Nanobody swaps against bacterial ribosomal protein uL18

Target, large ribosomal subunit protein uL18 from bacteria: MKRAQRQARIRGKISGTGQRPRLSVFRSGKHIFAQLINDEKGETLISGSDYDLKKGTKVERAGEVGEKLAASALKKKIKKAVFDRGGFRYHGRIKALAEGARKGGLEF

Starting nanobody, numbered sequentially along its chain, as is the target: QVQLQESGGGLVQAGGSLRLSCAKSGRKLVLMRMGWFRQAPGKEREFVAAIQWFDGSTNYADSVKGRFTILRDKGMNTAYLQMNSLEPEDTAVYYCAATTRFSDDNTDFDFWGQGTQVTVSS

All structures and effects on binding described here are computed predictions that have not been tested by experiment.

What does p.Asp110Arg, in the nanobody's CDR3 loop, do to the starting design?

Result: Predicted affinity decreases. Asp110 forms a salt bridge with target Lys13, and arginine puts a positive charge in its place. The mutant cannot be placed reliably on the target, so repulsion is only a likely explanation. The starting sequence remains the working design.

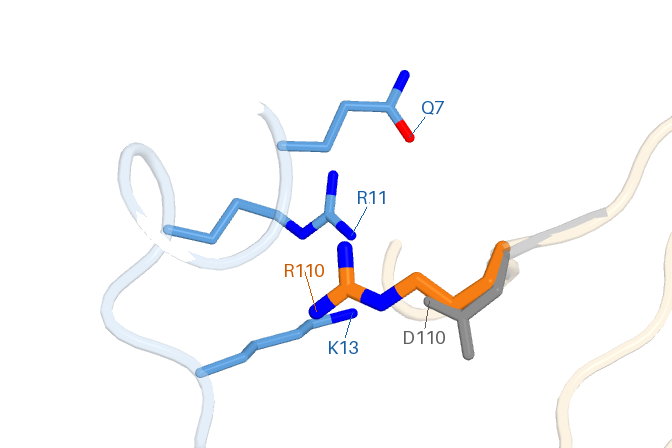
p.Asp110Arg is overlaid on the earlier pose near target Arg11 and Lys13, with the old side chain gray, the new one orange and target residues blue. Only one of the repeated predictions is pictured each time, with dashes for its possible hydrogen bonds; the text counts only contacts that most of the models share.

How does p.Leu29Phe/p.Val30Ile/p.Met32Leu/p.Phe102Thr, with three swaps in CDR1 and one in CDR3, compare?

Result: Predicted affinity increases. Phe29 keeps leucine's contacts with target Gly42 and Glu43, adding a backbone hydrogen bond to Gly42 and packing against Thr44. Ile30 packs against target Phe33 instead of Gln35, while Leu32 trades target Ser24 and Val25 for Phe33 and stays on Phe26. Thr102 retains contact with target Phe26 and Phe88 and hydrogen-bonds to the Val25 backbone. This mutant alone cannot show which swap helps, and all four enter the working design.

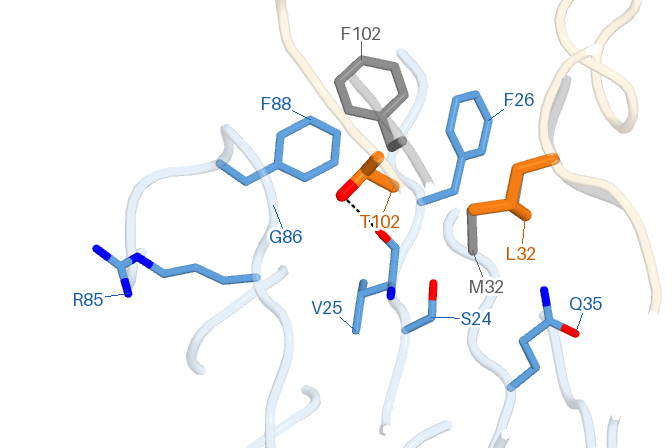
p.Phe102Thr and p.Met32Leu are shown with target Ser24, Val25, Phe26 and Phe88.

What happens when p.Leu32Met restores the original residue at this CDR1 position?

Result: The reversal decreases predicted affinity. Leucine touches both Phe26 and Phe33 of the target, whereas methionine reaches only Phe26, and nanobody Arg27 also loses its contacts with target Lys41. A branched, less flexible side chain probably fits these aromatic rings better. Leu32 stays.

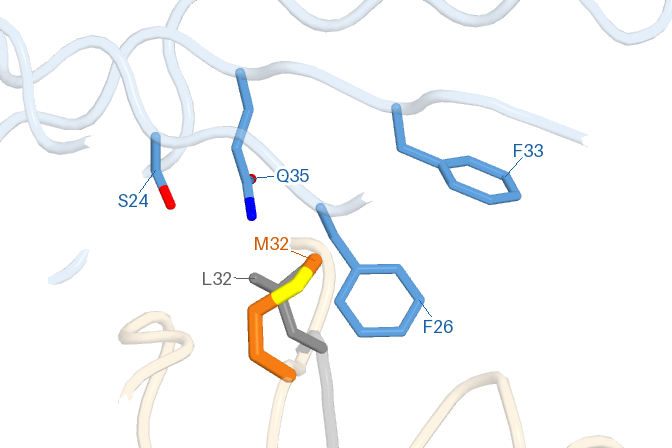
p.Leu32Met is shown beside target Phe26 and Phe33.

What is the effect of p.Ile30Pro in CDR1?

Result: Predicted affinity decreases. Ile30 packs against target Phe33 and Thr44, and its backbone hydrogen-bonds to Gln35 and Thr44. Proline lies against target Ile37 and Gly42 instead, in a shifted pose. It has no backbone NH to donate, which may help explain the lost bonds. The working design keeps Ile30.

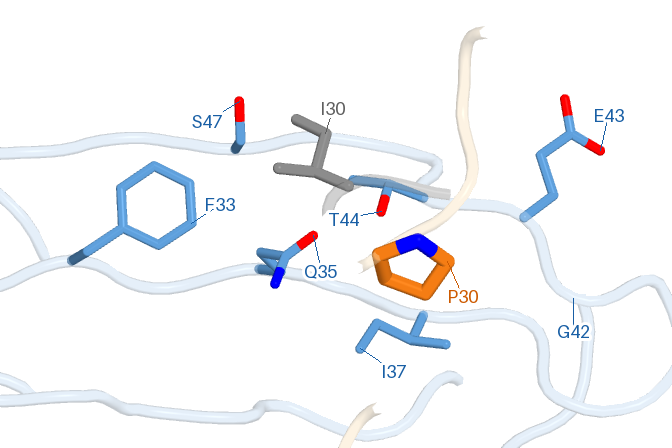
p.Ile30Pro is shown with target Phe33, Gln35, Ile37, Gly42 and Thr44.

How does p.Arg27Glu/p.Phe29Gln/p.Ile30Thr/p.Thr100Asn, spanning CDR1 and CDR3, fare?

Result: There is a large decrease in predicted affinity, and no dependable pose emerges. In the working design, Arg27 hydrogen-bonds to the target backbone at Glu40 and Lys41, Phe29 and Ile30 pack around target Thr44, and Thr100 bonds to target Arg22 and Ser24. Reversing a charge while making two hydrophobic residues polar could disrupt much of this, but no single swap can be blamed. None is kept.

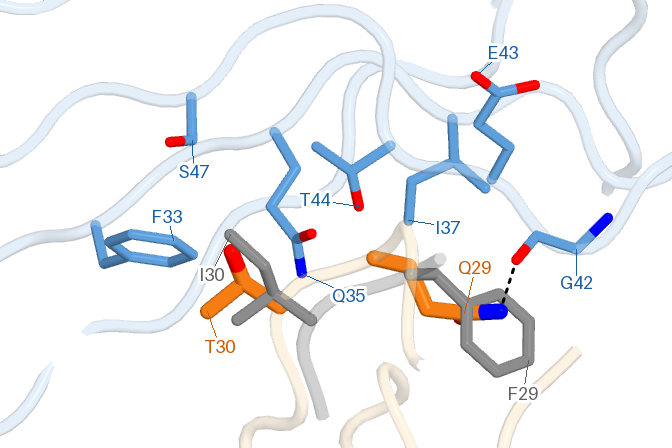
p.Phe29Gln and p.Ile30Thr are shown near target Phe33, Gly42, Glu43 and Thr44.

What follows from p.Phe29Leu, which returns this CDR1 position to its starting residue?

Result: Predicted affinity increases greatly. Leucine still packs against target Gly42 and Glu43, although it gives up phenylalanine's backbone bond to Gly42 and its contact with Thr44. Meanwhile, nanobody Arg27 gains a salt bridge with target Glu43. The smaller residue may let the loop settle into this arrangement, so the earlier gain seems to have come despite Phe29. Leu29 joins the working design.

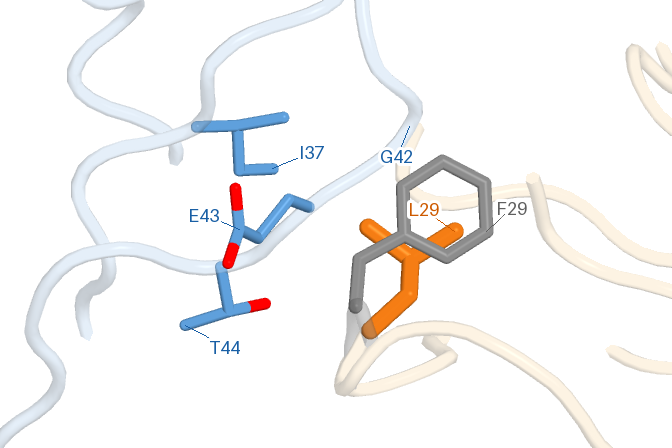
p.Phe29Leu is shown against target Gly42, Glu43 and Thr44.

What does p.Leu29Met do at the same site?

Result: Predicted affinity decreases sharply. Both side chains lie against target Gly42 and Glu43, so the contacts do not explain the difference. Leucine's compact, branched shape may suit the site better than either flexible methionine or bulky phenylalanine. Leu29 is retained.

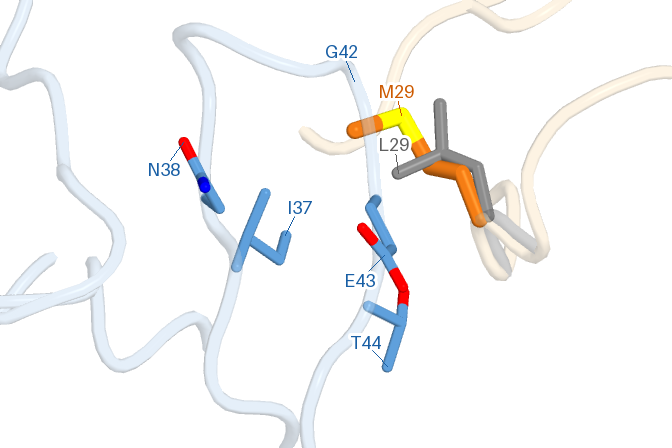
p.Leu29Met is shown beside target Ile37, Gly42 and Glu43.

How does the CDR1 and CDR3 mutant p.Lys28Leu/p.Leu29Gln/p.Leu32Ile/p.Asp110Pro compare with the working design?

Result: It greatly decreases predicted affinity, and its placement is uncertain. The original residues supply a backbone bond from Lys28 to target Thr44, packing by Leu29 and Leu32, and the salt bridge from Asp110 to target Lys13. Losing that charge and the leucine at 29 are plausible causes, though the effects cannot be separated. The working design is unchanged.

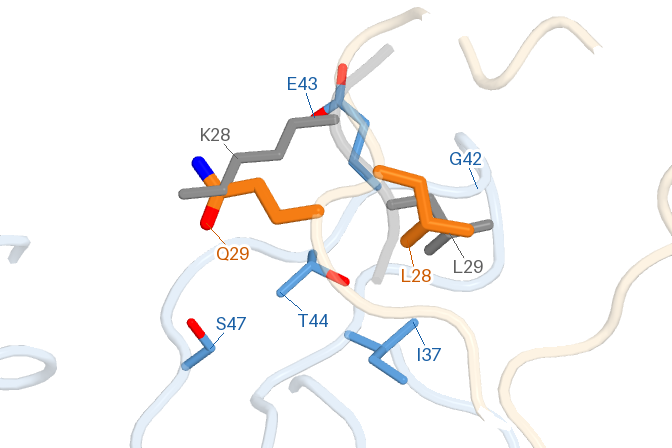
p.Leu29Gln and p.Lys28Leu are shown near target Gly42, Glu43 and Thr44.

What comes of p.Gln52Asn/p.Phe54Val/p.Thr107Ile/p.Asp110Val, with two swaps each in CDR2 and CDR3?

Result: Predicted affinity decreases substantially. Asn52 packs against target Phe26, which glutamine only grazed, and Ile107 finds target Arg9, where threonine had no lasting partner. However, Val54 loses phenylalanine's contact with target Phe33, Val110 cannot form the salt bridge to Lys13, and the pose moves. The losses apparently outweigh the new contacts, and all four swaps are dropped.

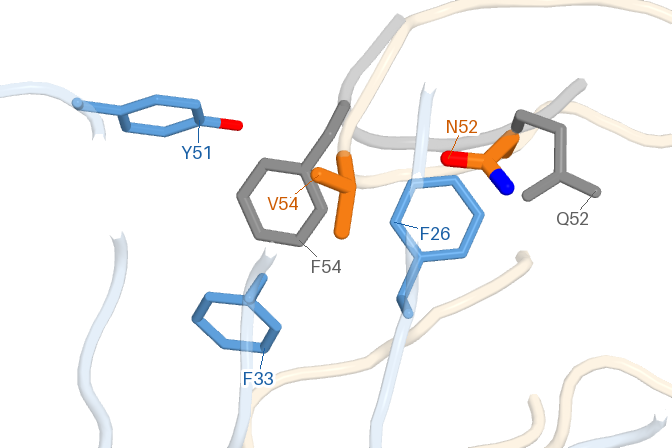
p.Phe54Val and p.Gln52Asn are shown with target Phe26, Phe33 and Tyr51.

What is the effect of p.Gln52Phe/p.Thr99Asp/p.Thr100Glu/p.Arg101Glu, which changes one CDR2 residue and places three acids in CDR3?

Result: A steep decrease in predicted affinity follows, with no trustworthy pose. Gln52 and Thr99 had little or no target contact, but Thr100 bonded to target Arg22 and Ser24. Arg101, although close to the target's positive Lys13 and Arg22, formed salt bridges with its Asp39 and Asp84. Added acids might be repelled by those aspartates, but this is an inference from a combined change. Nothing is carried forward.

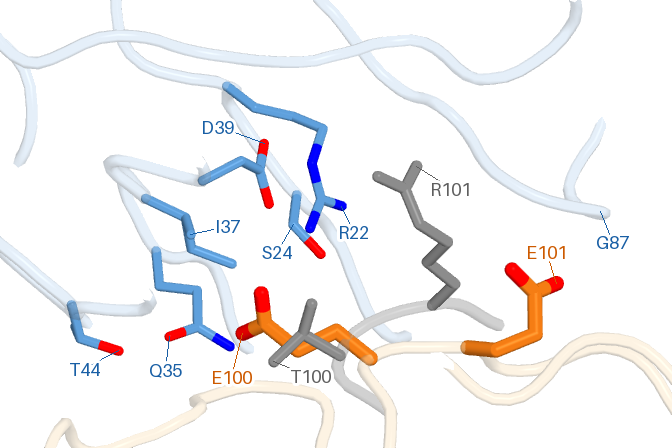
p.Arg101Glu and p.Thr100Glu are overlaid on the earlier pose near target Arg22, Ser24, Ile37 and Asp39.

What happens with p.Ile30Val, which restores the starting residue in CDR1?

Result: Predicted affinity decreases. Valine keeps the packing against target Phe33 and Thr44 and the backbone bonds to Gln35 and Thr44, so no lost contact accounts for this. Isoleucine's extra carbon probably fills the space more completely. Ile30 stays in the working design.

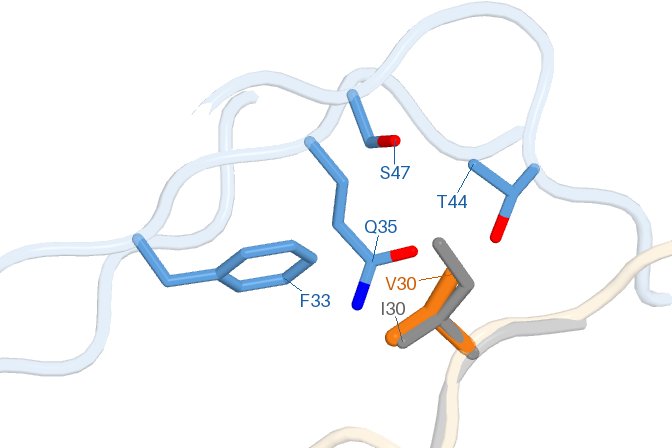
p.Ile30Val is shown with target Phe33, Gln35 and Thr44.

How does p.Thr102His in CDR3 fare?

Result: This swap increases predicted affinity. In the working design, threonine packs against target Phe26 and Phe88 and hydrogen-bonds to the Gly87 backbone. Histidine keeps both aromatic contacts, adds packing against target Gly86 and bonds to that residue's backbone instead. A flat, polar ring seems well suited to aromatic neighbors beside an exposed backbone. His102 enters the working design.

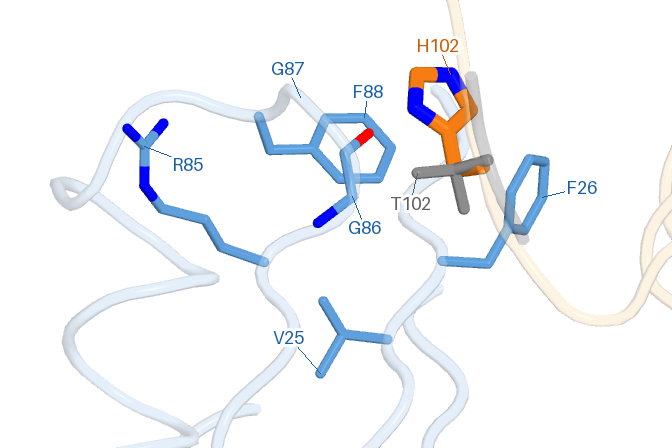
p.Thr102His is shown among target Phe26, Gly86, Gly87 and Phe88.

What does p.Arg27Val/p.Lys28Asp/p.Asp55Tyr/p.Ser103Asp, spread over all three CDRs, do?

Result: Predicted affinity decreases by a wide margin. Val27 loses arginine's salt bridge with target Glu43 and only brushes Gly42, while Asp28 still bonds to target Thr44 through its backbone. Positions 55 and 103 make little or no contact before or after. Nanobody Leu29 also leaves target Gly42, and Ile30 leaves Thr44. A loosened CDR1 is a likely cause, though no swap is isolated, and the mutant is set aside.

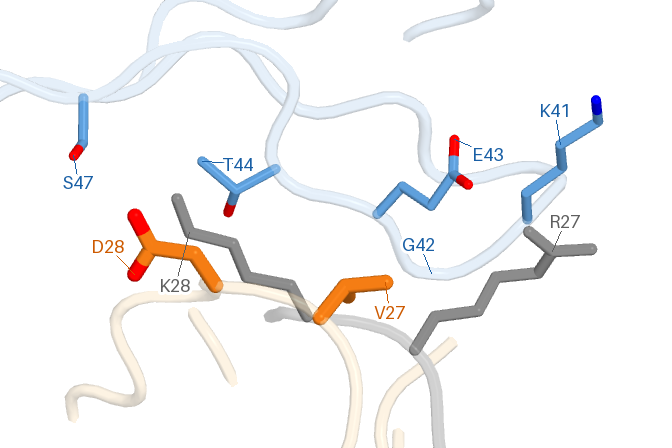
p.Arg27Val and p.Lys28Asp are shown along target Lys41, Gly42, Glu43 and Thr44.

What does p.Asp110Arg do in CDR3 of the current working design?

Result: Here the decrease in predicted affinity is large. The salt bridge with target Lys13 disappears, and arginine finds no stable partner. Nanobody Thr100 also loses its backbone bond to target Ser24. Two backgrounds now point to a preference for negative charge beside Lys13, and Asp110 is kept.

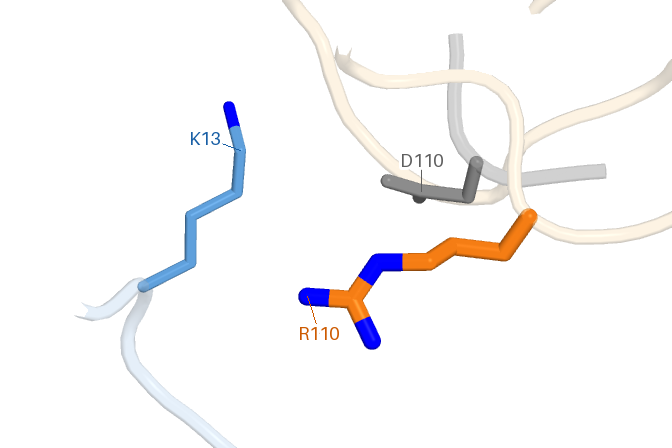
p.Asp110Arg is shown with target Lys13.

How does p.His102Phe, which brings back the starting CDR3 residue, compare?

Result: Predicted affinity decreases markedly. Phenylalanine still packs against target Phe26 and Phe88, but its contact and hydrogen bond move from Gly86 to Gly87, with the bond now made by its backbone. Unlike histidine or threonine, its side chain cannot hydrogen-bond, which suggests that the site rewards polarity as well as packing. His102 remains.

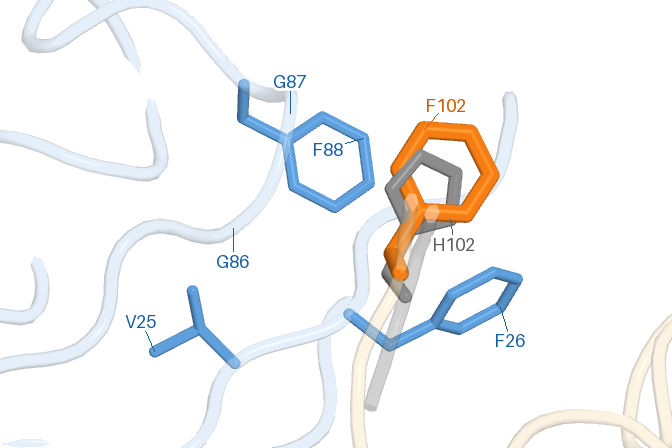
p.His102Phe is shown among target Phe26, Gly86, Gly87 and Phe88.

What is the effect of p.Ile30Ala in CDR1?

Result: Predicted affinity decreases strongly, and the model cannot settle on a pose. A lone methyl group probably cannot replace isoleucine's packing against target Phe33 and Thr44. This fits the milder loss with valine, which is intermediate in size. The working design retains Ile30.

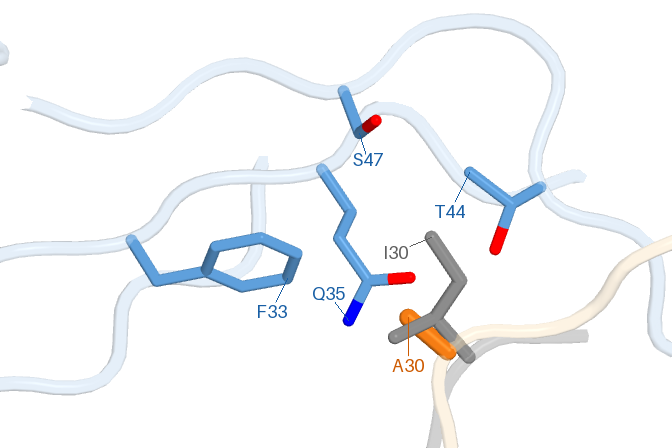
p.Ile30Ala is shown near target Phe33, Gln35 and Thr44.

What follows from p.Phe111Tyr in CDR3?

Result: Predicted affinity is essentially unchanged. Phenylalanine has no consistent target contact, and tyrosine only skims target Gly42. The added hydroxyl appears to have little to do at this edge of the interface, and Phe111 stays.

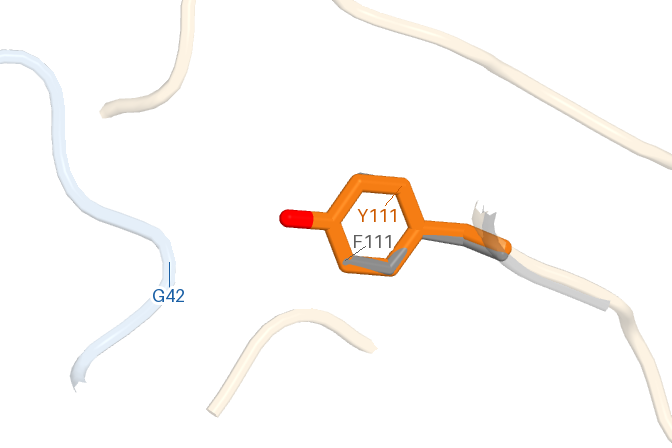
p.Phe111Tyr is shown beside target Gly42.

The best design overall carries p.Val30Ile/p.Met32Leu/p.Phe102His. Its predicted affinity is far higher than that of the starting nanobody, and its interface is modeled with confidence.

Its sequence is: QVQLQESGGGLVQAGGSLRLSCAKSGRKLILLRMGWFRQAPGKEREFVAAIQWFDGSTNYADSVKGRFTILRDKGMNTAYLQMNSLEPEDTAVYYCAATTRHSDDNTDFDFWGQGTQVTVSS

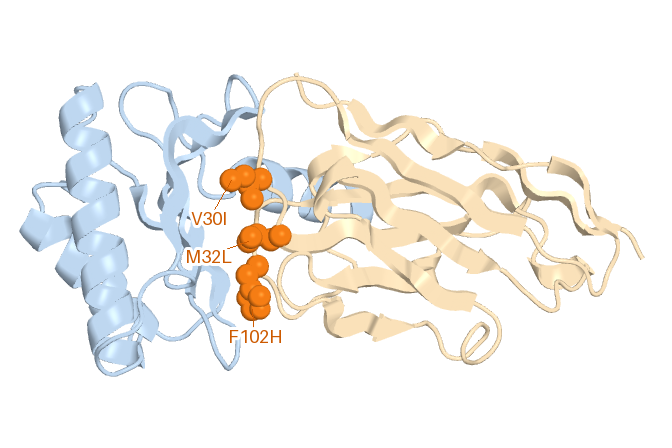
The whole final complex is shown with the target pale blue, the nanobody pale orange and the side chains that differ from the start as orange spheres.

For this target, the predictions favor branched hydrophobic residues in the nanobody's CDR1: leucine at 29 against target Gly42 and Glu43, isoleucine at 30 against Phe33 and Thr44, and leucine at 32 against Phe26 and Phe33. The nanobody backbone at 28 and 30 adds hydrogen bonds to the target strands. In CDR3, they favor a polar ring, histidine, at 102 beside target Phe26, Gly86 and Phe88, and an acid at 110, which joins nanobody Asp108 in pairing with target Lys13.

The modeled interface also uses nanobody Arg27 against target Glu43, Phe54 against Phe26 and Phe33, Thr100 against Arg22 and Ser24, and Arg101 against Asp84. These four were changed only in combinations, so their individual importance is less certain. The predictions argue against phenylalanine or methionine at 29, smaller residues or proline at 30, methionine at 32, phenylalanine at 102 and arginine at 110, and against a cluster of acids at 99 to 101, although that too was tried only in combination.